Q: The target is an LSM domain protein: MTYDEVKRFLHKKIIVTDIDGNRIKGIFTNTVSEYDTSSGKEEIELDAGKVFYGIPLDEIKDIIEIK

The starting nanobody, numbered sequentially along its chain, is: QVQLQESGGGLVAAGGSLRLSCAASGNIADMYIVGWYRQAPGKERELVASIHHSGITAYADSVKGRFTISRDNAKNTVYLAMASLKPEDTAVYYCAAGENSSSEFLPPSEEEYDYWGQGTQVTVSS

Predicted complex (target, then binder):
């Protein structure tokens, strides 16, 4: 996905489906520029409580908002 | 069979930096998941960071913003860059790798890691 496609989910509780079908649940807390990521790609950050995820935008297939 | 060997541990002052390395005998690029765990004396072993074969990363909230996991497939090695170290980071650090996924949701549980290193000691002095 692109930044323009994901930005409306900022600060929302979401489920991310990646391109392999894996699902990641958390709060979309931030975007991280390609210069600040180990992947070298723009990523989103998800807060899942005990862990935080960094997900490259090009690995995201779909996002749904959950309550 | 994959064998994992950690290196780069040691004694460092608080606020300092270390880089841990995990060298693999097998092809690290074929692993579904690679991660770093740590265990302090009298505590349960905990996830520090993991990297999925797709490049998705996970970090414990206690290390977020200070630690970075990466892999170098050409050197068949996974790294943990540790910055702004605190005395509470003192532990034995273990590299672990898993060949297969069994979960619809990430992160995988500790039992999904098939291979474990011997561990490397990190000691952060105040």
């Amino acid at each position: 996905m692109t930044y323009d496609e994901v930005k409306r989910f900022l600060h929302k509780k979401i489920i991310v489906t990646d391109i392999d079908g894996n699902r990641i649940k958390g709060i979309f807390t931030n975007t991280v520029s390609e210069y600040d990521t180990s992947s070298g790609k723009e990523e989103i950050e998800l807060d899942a409580g005990k862990v935080f995820y960094g997900i490259p935008l090009d690995e995201i297939k779909d996002i749904i908002e959950i309550k | 069979q994959v064998q994992l060997q950690e290196s780069g541990g040691g004694l460092v002052a608080a606020g300092g930096s270390l880089r841990l390395s995990c060298a693999a005998s097998g092809n690290i690029a074929d692993m579904y998941i690679v991660g770093w765990y740590r265990q302090a004396p009298g505590k349960e072993r905990e996830l520090v960071a993991s990297i999925h074969h797709s490049g998705i990363t996970a970090y414990a909230d206690s290390v977020k913003g200070r630690f970075t996991i990466s892999r170098d497939n050409a050197k068949n090695t996974v790294y943990l860059a540790m910055a702004s170290l605190k005395p509470e980071d003192t532990a034995v650090y273990y590299c672990a790798a898993g060949e297969n996924s069994s979960s619809e949701f990430l992160p995988p549980s500790e039992e999904e890691y098939d291979y474990w290193g011997q561990g490397t000691q990190v000691t952060v002095s105040s």

A: All structures and binding outcomes here are a model's predictions, not laboratory measurements.

Q: Round 1 is S109G, at a CDR3 serine with no lasting contact with the target. What happens?

A: The mutation is predicted to be neutral and is not kept. Glycine makes no lasting contact either, which probably explains the indifference.

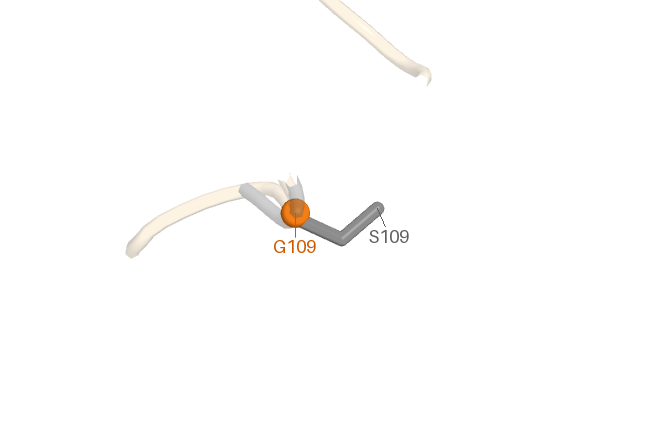
S109G, with the old side chain gray and the new one orange; target residues, otherwise blue, are too distant to be drawn. Each close-up shows one of several predicted models, with close polar atoms joined by dashes; only those that persist from model to model count as bonds in the text.

Q: Round 2 tries G98L, also in CDR3, where the glycine doesn't engage the target. How does leucine fare?

A: It is predicted to be beneficial and is carried forward. Leucine doesn't engage the target either. Elsewhere, binder I56 gains contact with target I24, and binder L106 loses a backbone hydrogen bond to target Y53. The effect may be indirect, through loop shape, but the contacts don't settle it.

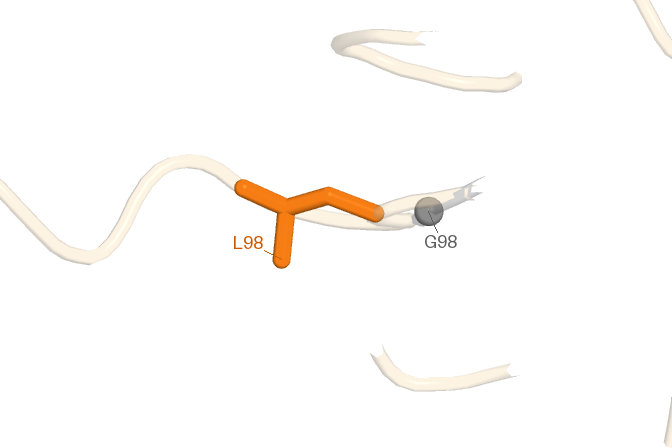
G98L, with no target residue near enough to draw.

Q: In round 3, S54T changes a CDR2 serine that rests against target E59. What is the result?

A: Threonine is predicted to be tolerated without gain, so serine stays. It meets the same glutamate, and its extra methyl group seems to add little.

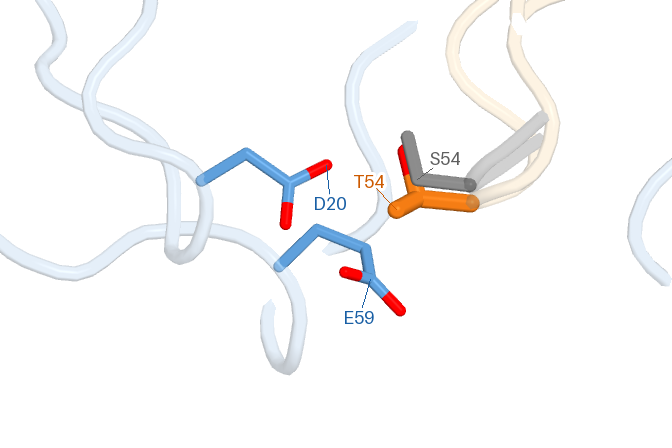
S54T beside target D20 and E59.

Q: Round 4 is F105W in CDR3, where phenylalanine lies against target R23. What does tryptophan do?

A: The mutation is predicted to be advantageous and joins the best design so far. Tryptophan touches target I15 and I24 as well as R23, although binder H52 loses a hydrogen bond to target N22. The larger ring probably covers more of this hydrophobic patch on the target's strands.

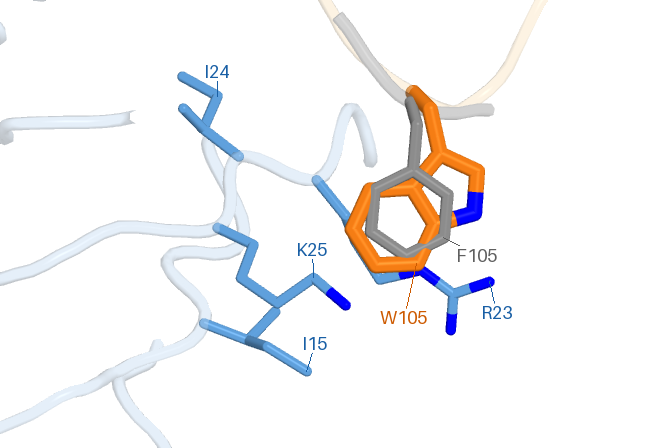
F105W with target I15, R23, I24 and K25.

Q: Round 5 combines E104P and P107D in CDR3. E104 has a salt bridge and a backbone hydrogen bond with target R23, while P107 grazes target Y53. How does the pair do?

A: Together they are predicted to be beneficial, and both are kept. Proline retains the backbone bond without the salt bridge, and aspartate still only grazes target Y53. Backbone hydrogen bonds appear from binder I69 to target S38 and binder L106 to target Y53, while binder H53 loses its bond to target D20. Proline may stiffen the loop, but neither mutation can be credited alone.

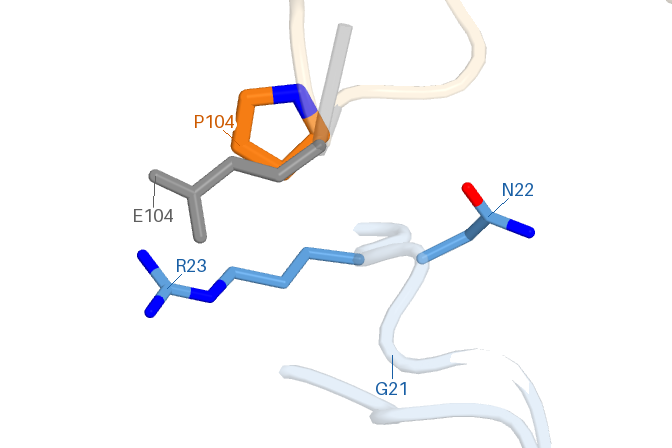
E104P with target G21, N22 and R23.

Q: What about Y59R in round 6? This CDR2 tyrosine pairs its backbone with that of target F52.

A: Arginine is predicted to be neutral, and tyrosine remains. The hydrogen bond persists, presumably because it needs only main-chain atoms, and the charged side chain finds no new partner.

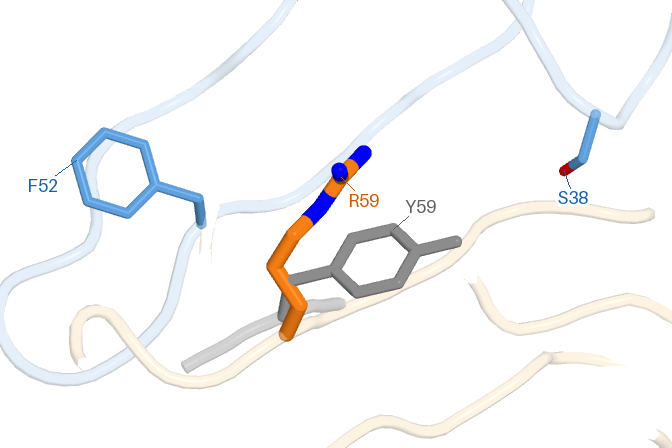
Y59R with target S38 and F52.

Q: Round 7 brings I56F, at a CDR2 isoleucine that sits against target D18 and I55. What follows?

A: This is predicted to be strongly damaging and is discarded. Phenylalanine keeps both contacts and adds target P56 and E59, while binder L47 gains contact with target V51 and binder W105 with target I24. Touching more need not mean fitting better: the ring may be too bulky for a site that suits isoleucine.

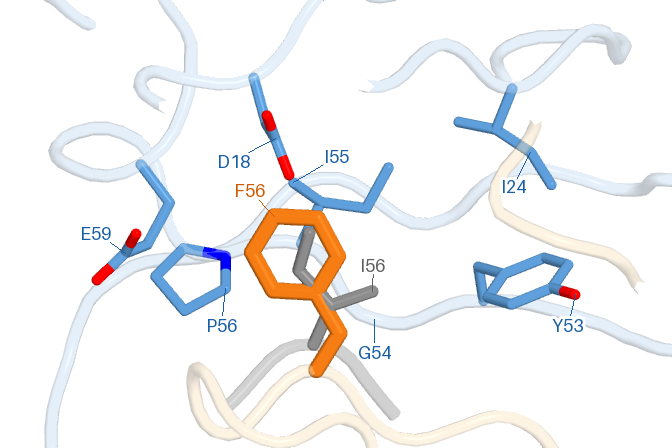
I56F among target D18, I24, I55, P56 and E59.

Q: Round 8 is H52F in CDR2, where the histidine can hydrogen-bond to target N22. How does it turn out?

A: It is predicted to be advantageous and is adopted. The phenylalanine gives up that bond and only brushes target Y53. Binder H53 regains its bond to target D20 and binder P108 settles against target Y53, while binder K64 loses packing with target E45. The benefit may come from how the neighbours are positioned.

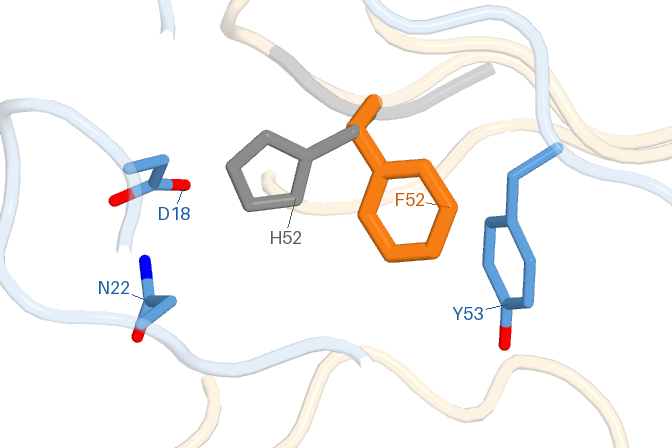
H52F with target D18, N22 and Y53.

Q: In round 9, G55L replaces a CDR2 glycine in faint contact with target P56. What is the effect?

A: The prediction is neutral, so glycine stays. Leucine only skims target G54 and P56, and binder F52 takes over from binder P108 against target Y53. The added side chain probably buries little surface.

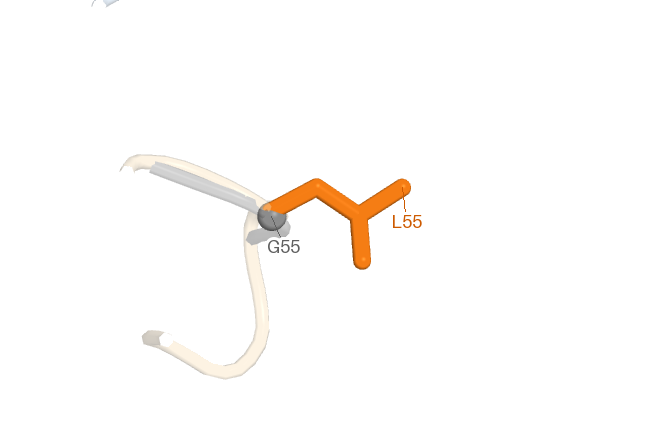
G55L, with no target residue close enough to show.

Q: Round 10 is A29S, at a CDR1 alanine with no regular target partner. Does it matter?

A: Serine is predicted to be tolerated but no better, and is left out. It has no partner either, consistent with a position outside the interface.

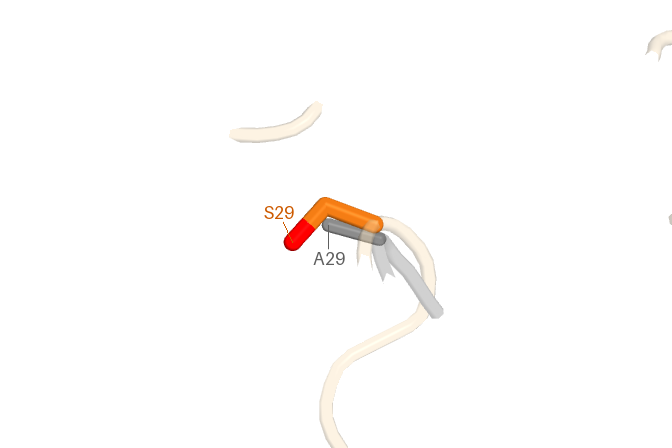
A29S, with no target residue in drawing range.

Q: Round 11 repeats S54T on the best design so far, whose serine now just brushes target E59. What happens this time?

A: Again it is predicted to be neutral and is not kept. Threonine lightly touches target D20 and E59, and binder I56 gains contact with target E59, apparently too little to matter.

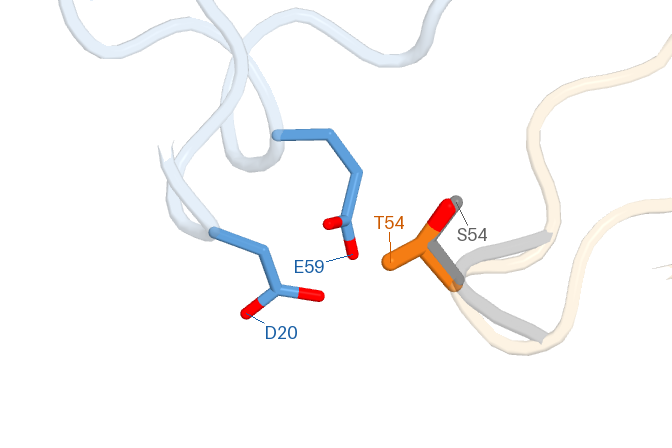
S54T near target D20 and E59.

Q: Round 12 tries Y59I, at the tyrosine whose backbone bonds to target F52. How does isoleucine compare?

A: It is predicted to be beneficial and is carried forward. Isoleucine keeps the backbone bond and also nestles against target F52, while binder I56 gains contact with target E59. A branched, hydrophobic residue that favors strands plausibly suits this pairing better than tyrosine or arginine.

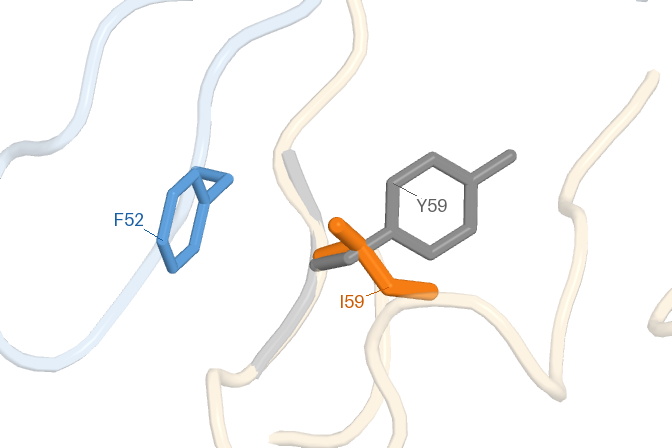
Y59I beside target F52.

Q: Round 13 is I56V. The isoleucine now contacts target I24, I55 and E59. What does valine do?

A: Valine is predicted to be deleterious, so isoleucine stays. It holds target I24 and I55 but loses E59, and binder A58 loses target V51. New hydrogen bonds from binder Y32 to target N22 and binder S54 to target D18 don't compensate. Taken with I56F, this suggests a site sensitive to size in both directions.

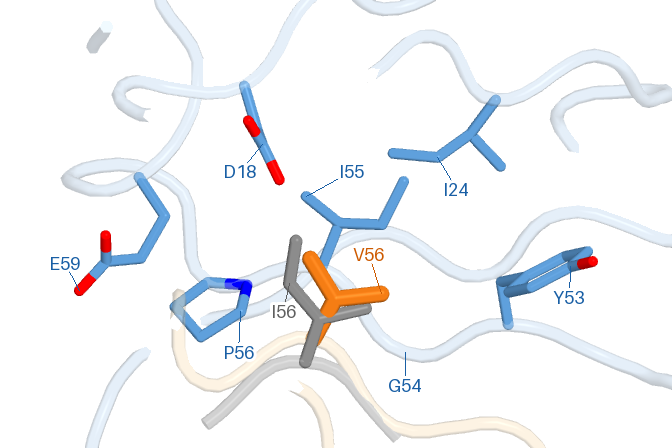
I56V among target D18, I24, I55, P56 and E59.

Q: In round 14, W105Y changes the tryptophan lying across target I15, R23 and I24. What is predicted?

A: The mutation is predicted to be damaging and is dropped. Tyrosine keeps only target R23. Binder I56 also loses target I24 and E59, and binder P108 loses target Y53, although binder Y32 bonds to target N22. Like phenylalanine, tyrosine seems too small to span the patch.

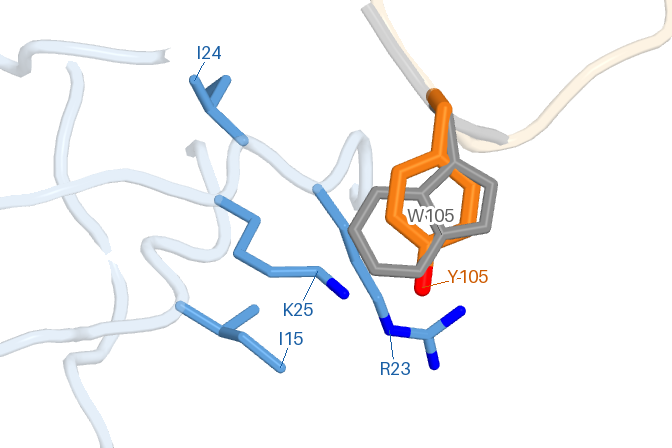
W105Y with target I15, R23, I24 and K25.

Q: Round 15 is P104S, where proline shares a backbone hydrogen bond with target R23. How does serine fare?

A: It is predicted to be neutral, leaving proline in place. Serine keeps that bond and adds another to the same arginine, perhaps worth little because water competes for it.

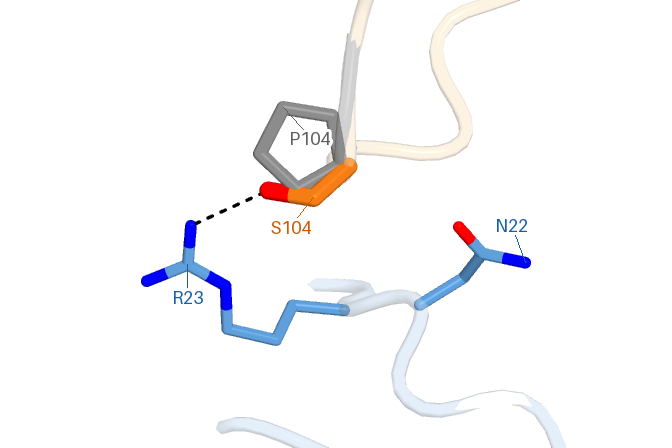
P104S with target N22 and R23.

Q: Round 16 tries S54Y, at the serine resting on target E59. What comes of it?

A: Tyrosine is predicted to be deleterious and is not adopted. It contacts target D20 and E59 and hydrogen-bonds to D20, so the contacts alone don't explain the loss. Since threonine is tolerated, a large ring may crowd these acidic residues or shield them from water.

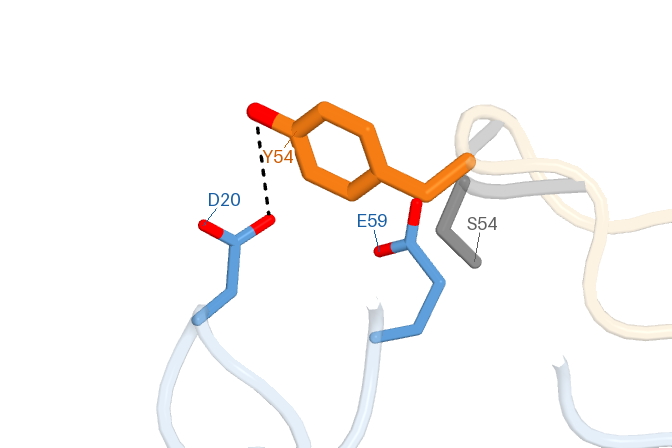
S54Y with target D20 and E59.

Q: D107R, in round 17, reverses the charge of a residue that grazes target Y53. What is the outcome?

A: The reversal is predicted to be tolerated, with no advantage, so aspartate stays. Arginine makes the same glancing contact, suggesting that charge matters little here.

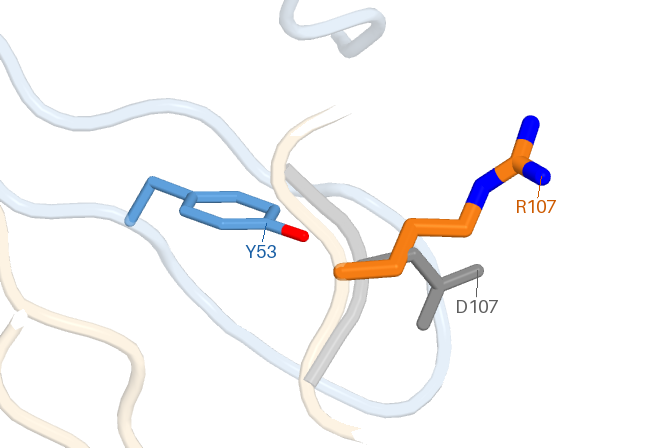
D107R near target Y53.

Q: Round 18 is P104V, again at the proline bonded to the backbone of target R23. How does valine do?

A: The prediction is neutral, and proline is retained. Valine makes the same bond, and its hydrophobic side chain appears to gain nothing.

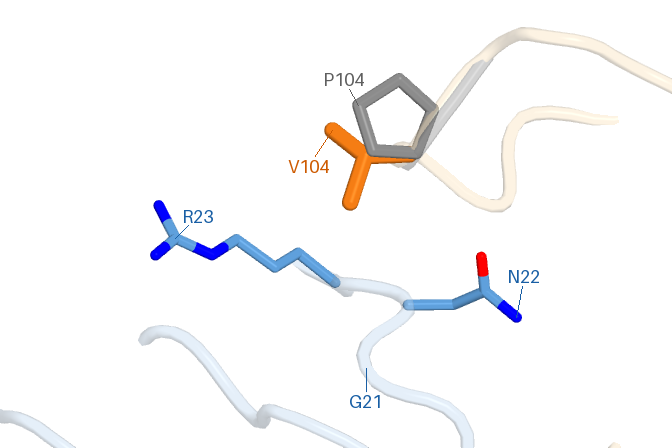
P104V with target G21, N22 and R23.

Q: Round 19 tries P104D at that same backbone partner of target R23. What does aspartate do?

A: It too is predicted to be neutral and is not kept. The backbone bond holds, with no salt bridge to the arginine. The main chain seems to do the work at this position.

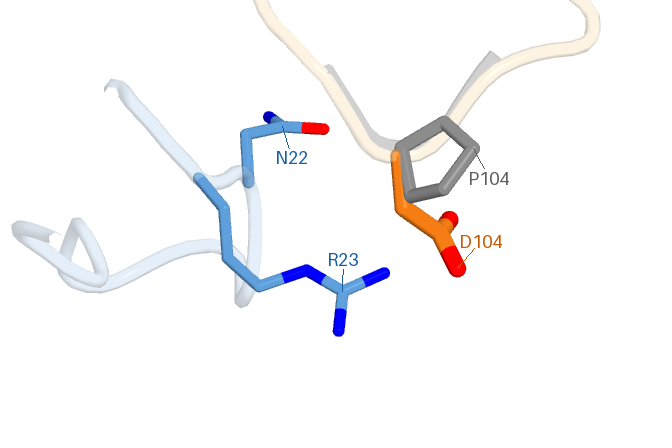
P104D with target N22 and R23.

Q: Which design is best overall?

A: The one carrying H52F, Y59I, G98L, E104P, F105W and P107D. It is predicted to be far better than the start, and its interface is modelled with confidence. Its sequence is: QVQLQESGGGLVAAGGSLRLSCAASGNIADMYIVGWYRQAPGKERELVASIFHSGITAIADSVKGRFTISRDNAKNTVYLAMASLKPEDTAVYYCAALENSSSPWLDPSEEEYDYWGQGTQVTVSS

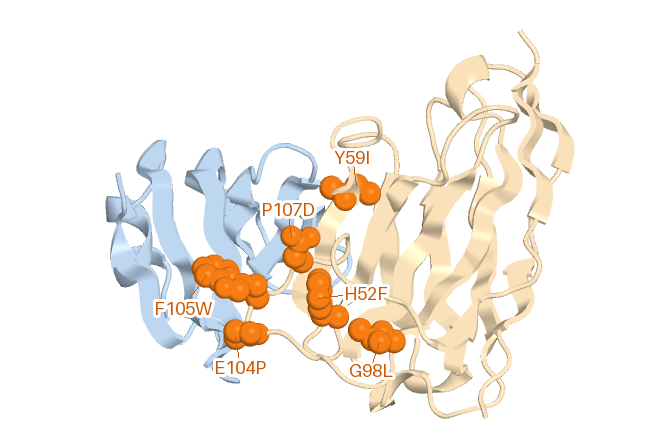
The final complex, with the target pale blue, the binder pale orange and the side chains that differ from the start as orange spheres.

Q: What does this target want from a binder?

A: The predictions favor backbone pairing supported by well-fitted hydrophobic side chains. Binder T57, I59 and D61 bond to the main chain of target G54, F52 and K50, while binder P104 and L106 do the same with target R23. Around these, binder K64 forms a salt bridge with target E45, and binder H53 a hydrogen bond with target D20.

The favored side chains are tryptophan at binder 105, spanning target I15, R23 and I24; isoleucine at binder 56, against target I24, I55 and E59; and isoleucine at binder 59, against target F52. Binder F52 and L98 are also favored, probably indirectly. Binder position 104 accepts proline, serine, valine or aspartate, and 107 accepts either charge.

On the binder, the predictions argue against valine and especially phenylalanine at 56, a smaller aromatic ring at 105, and a residue as bulky as tyrosine at 54, even where these bring new contacts.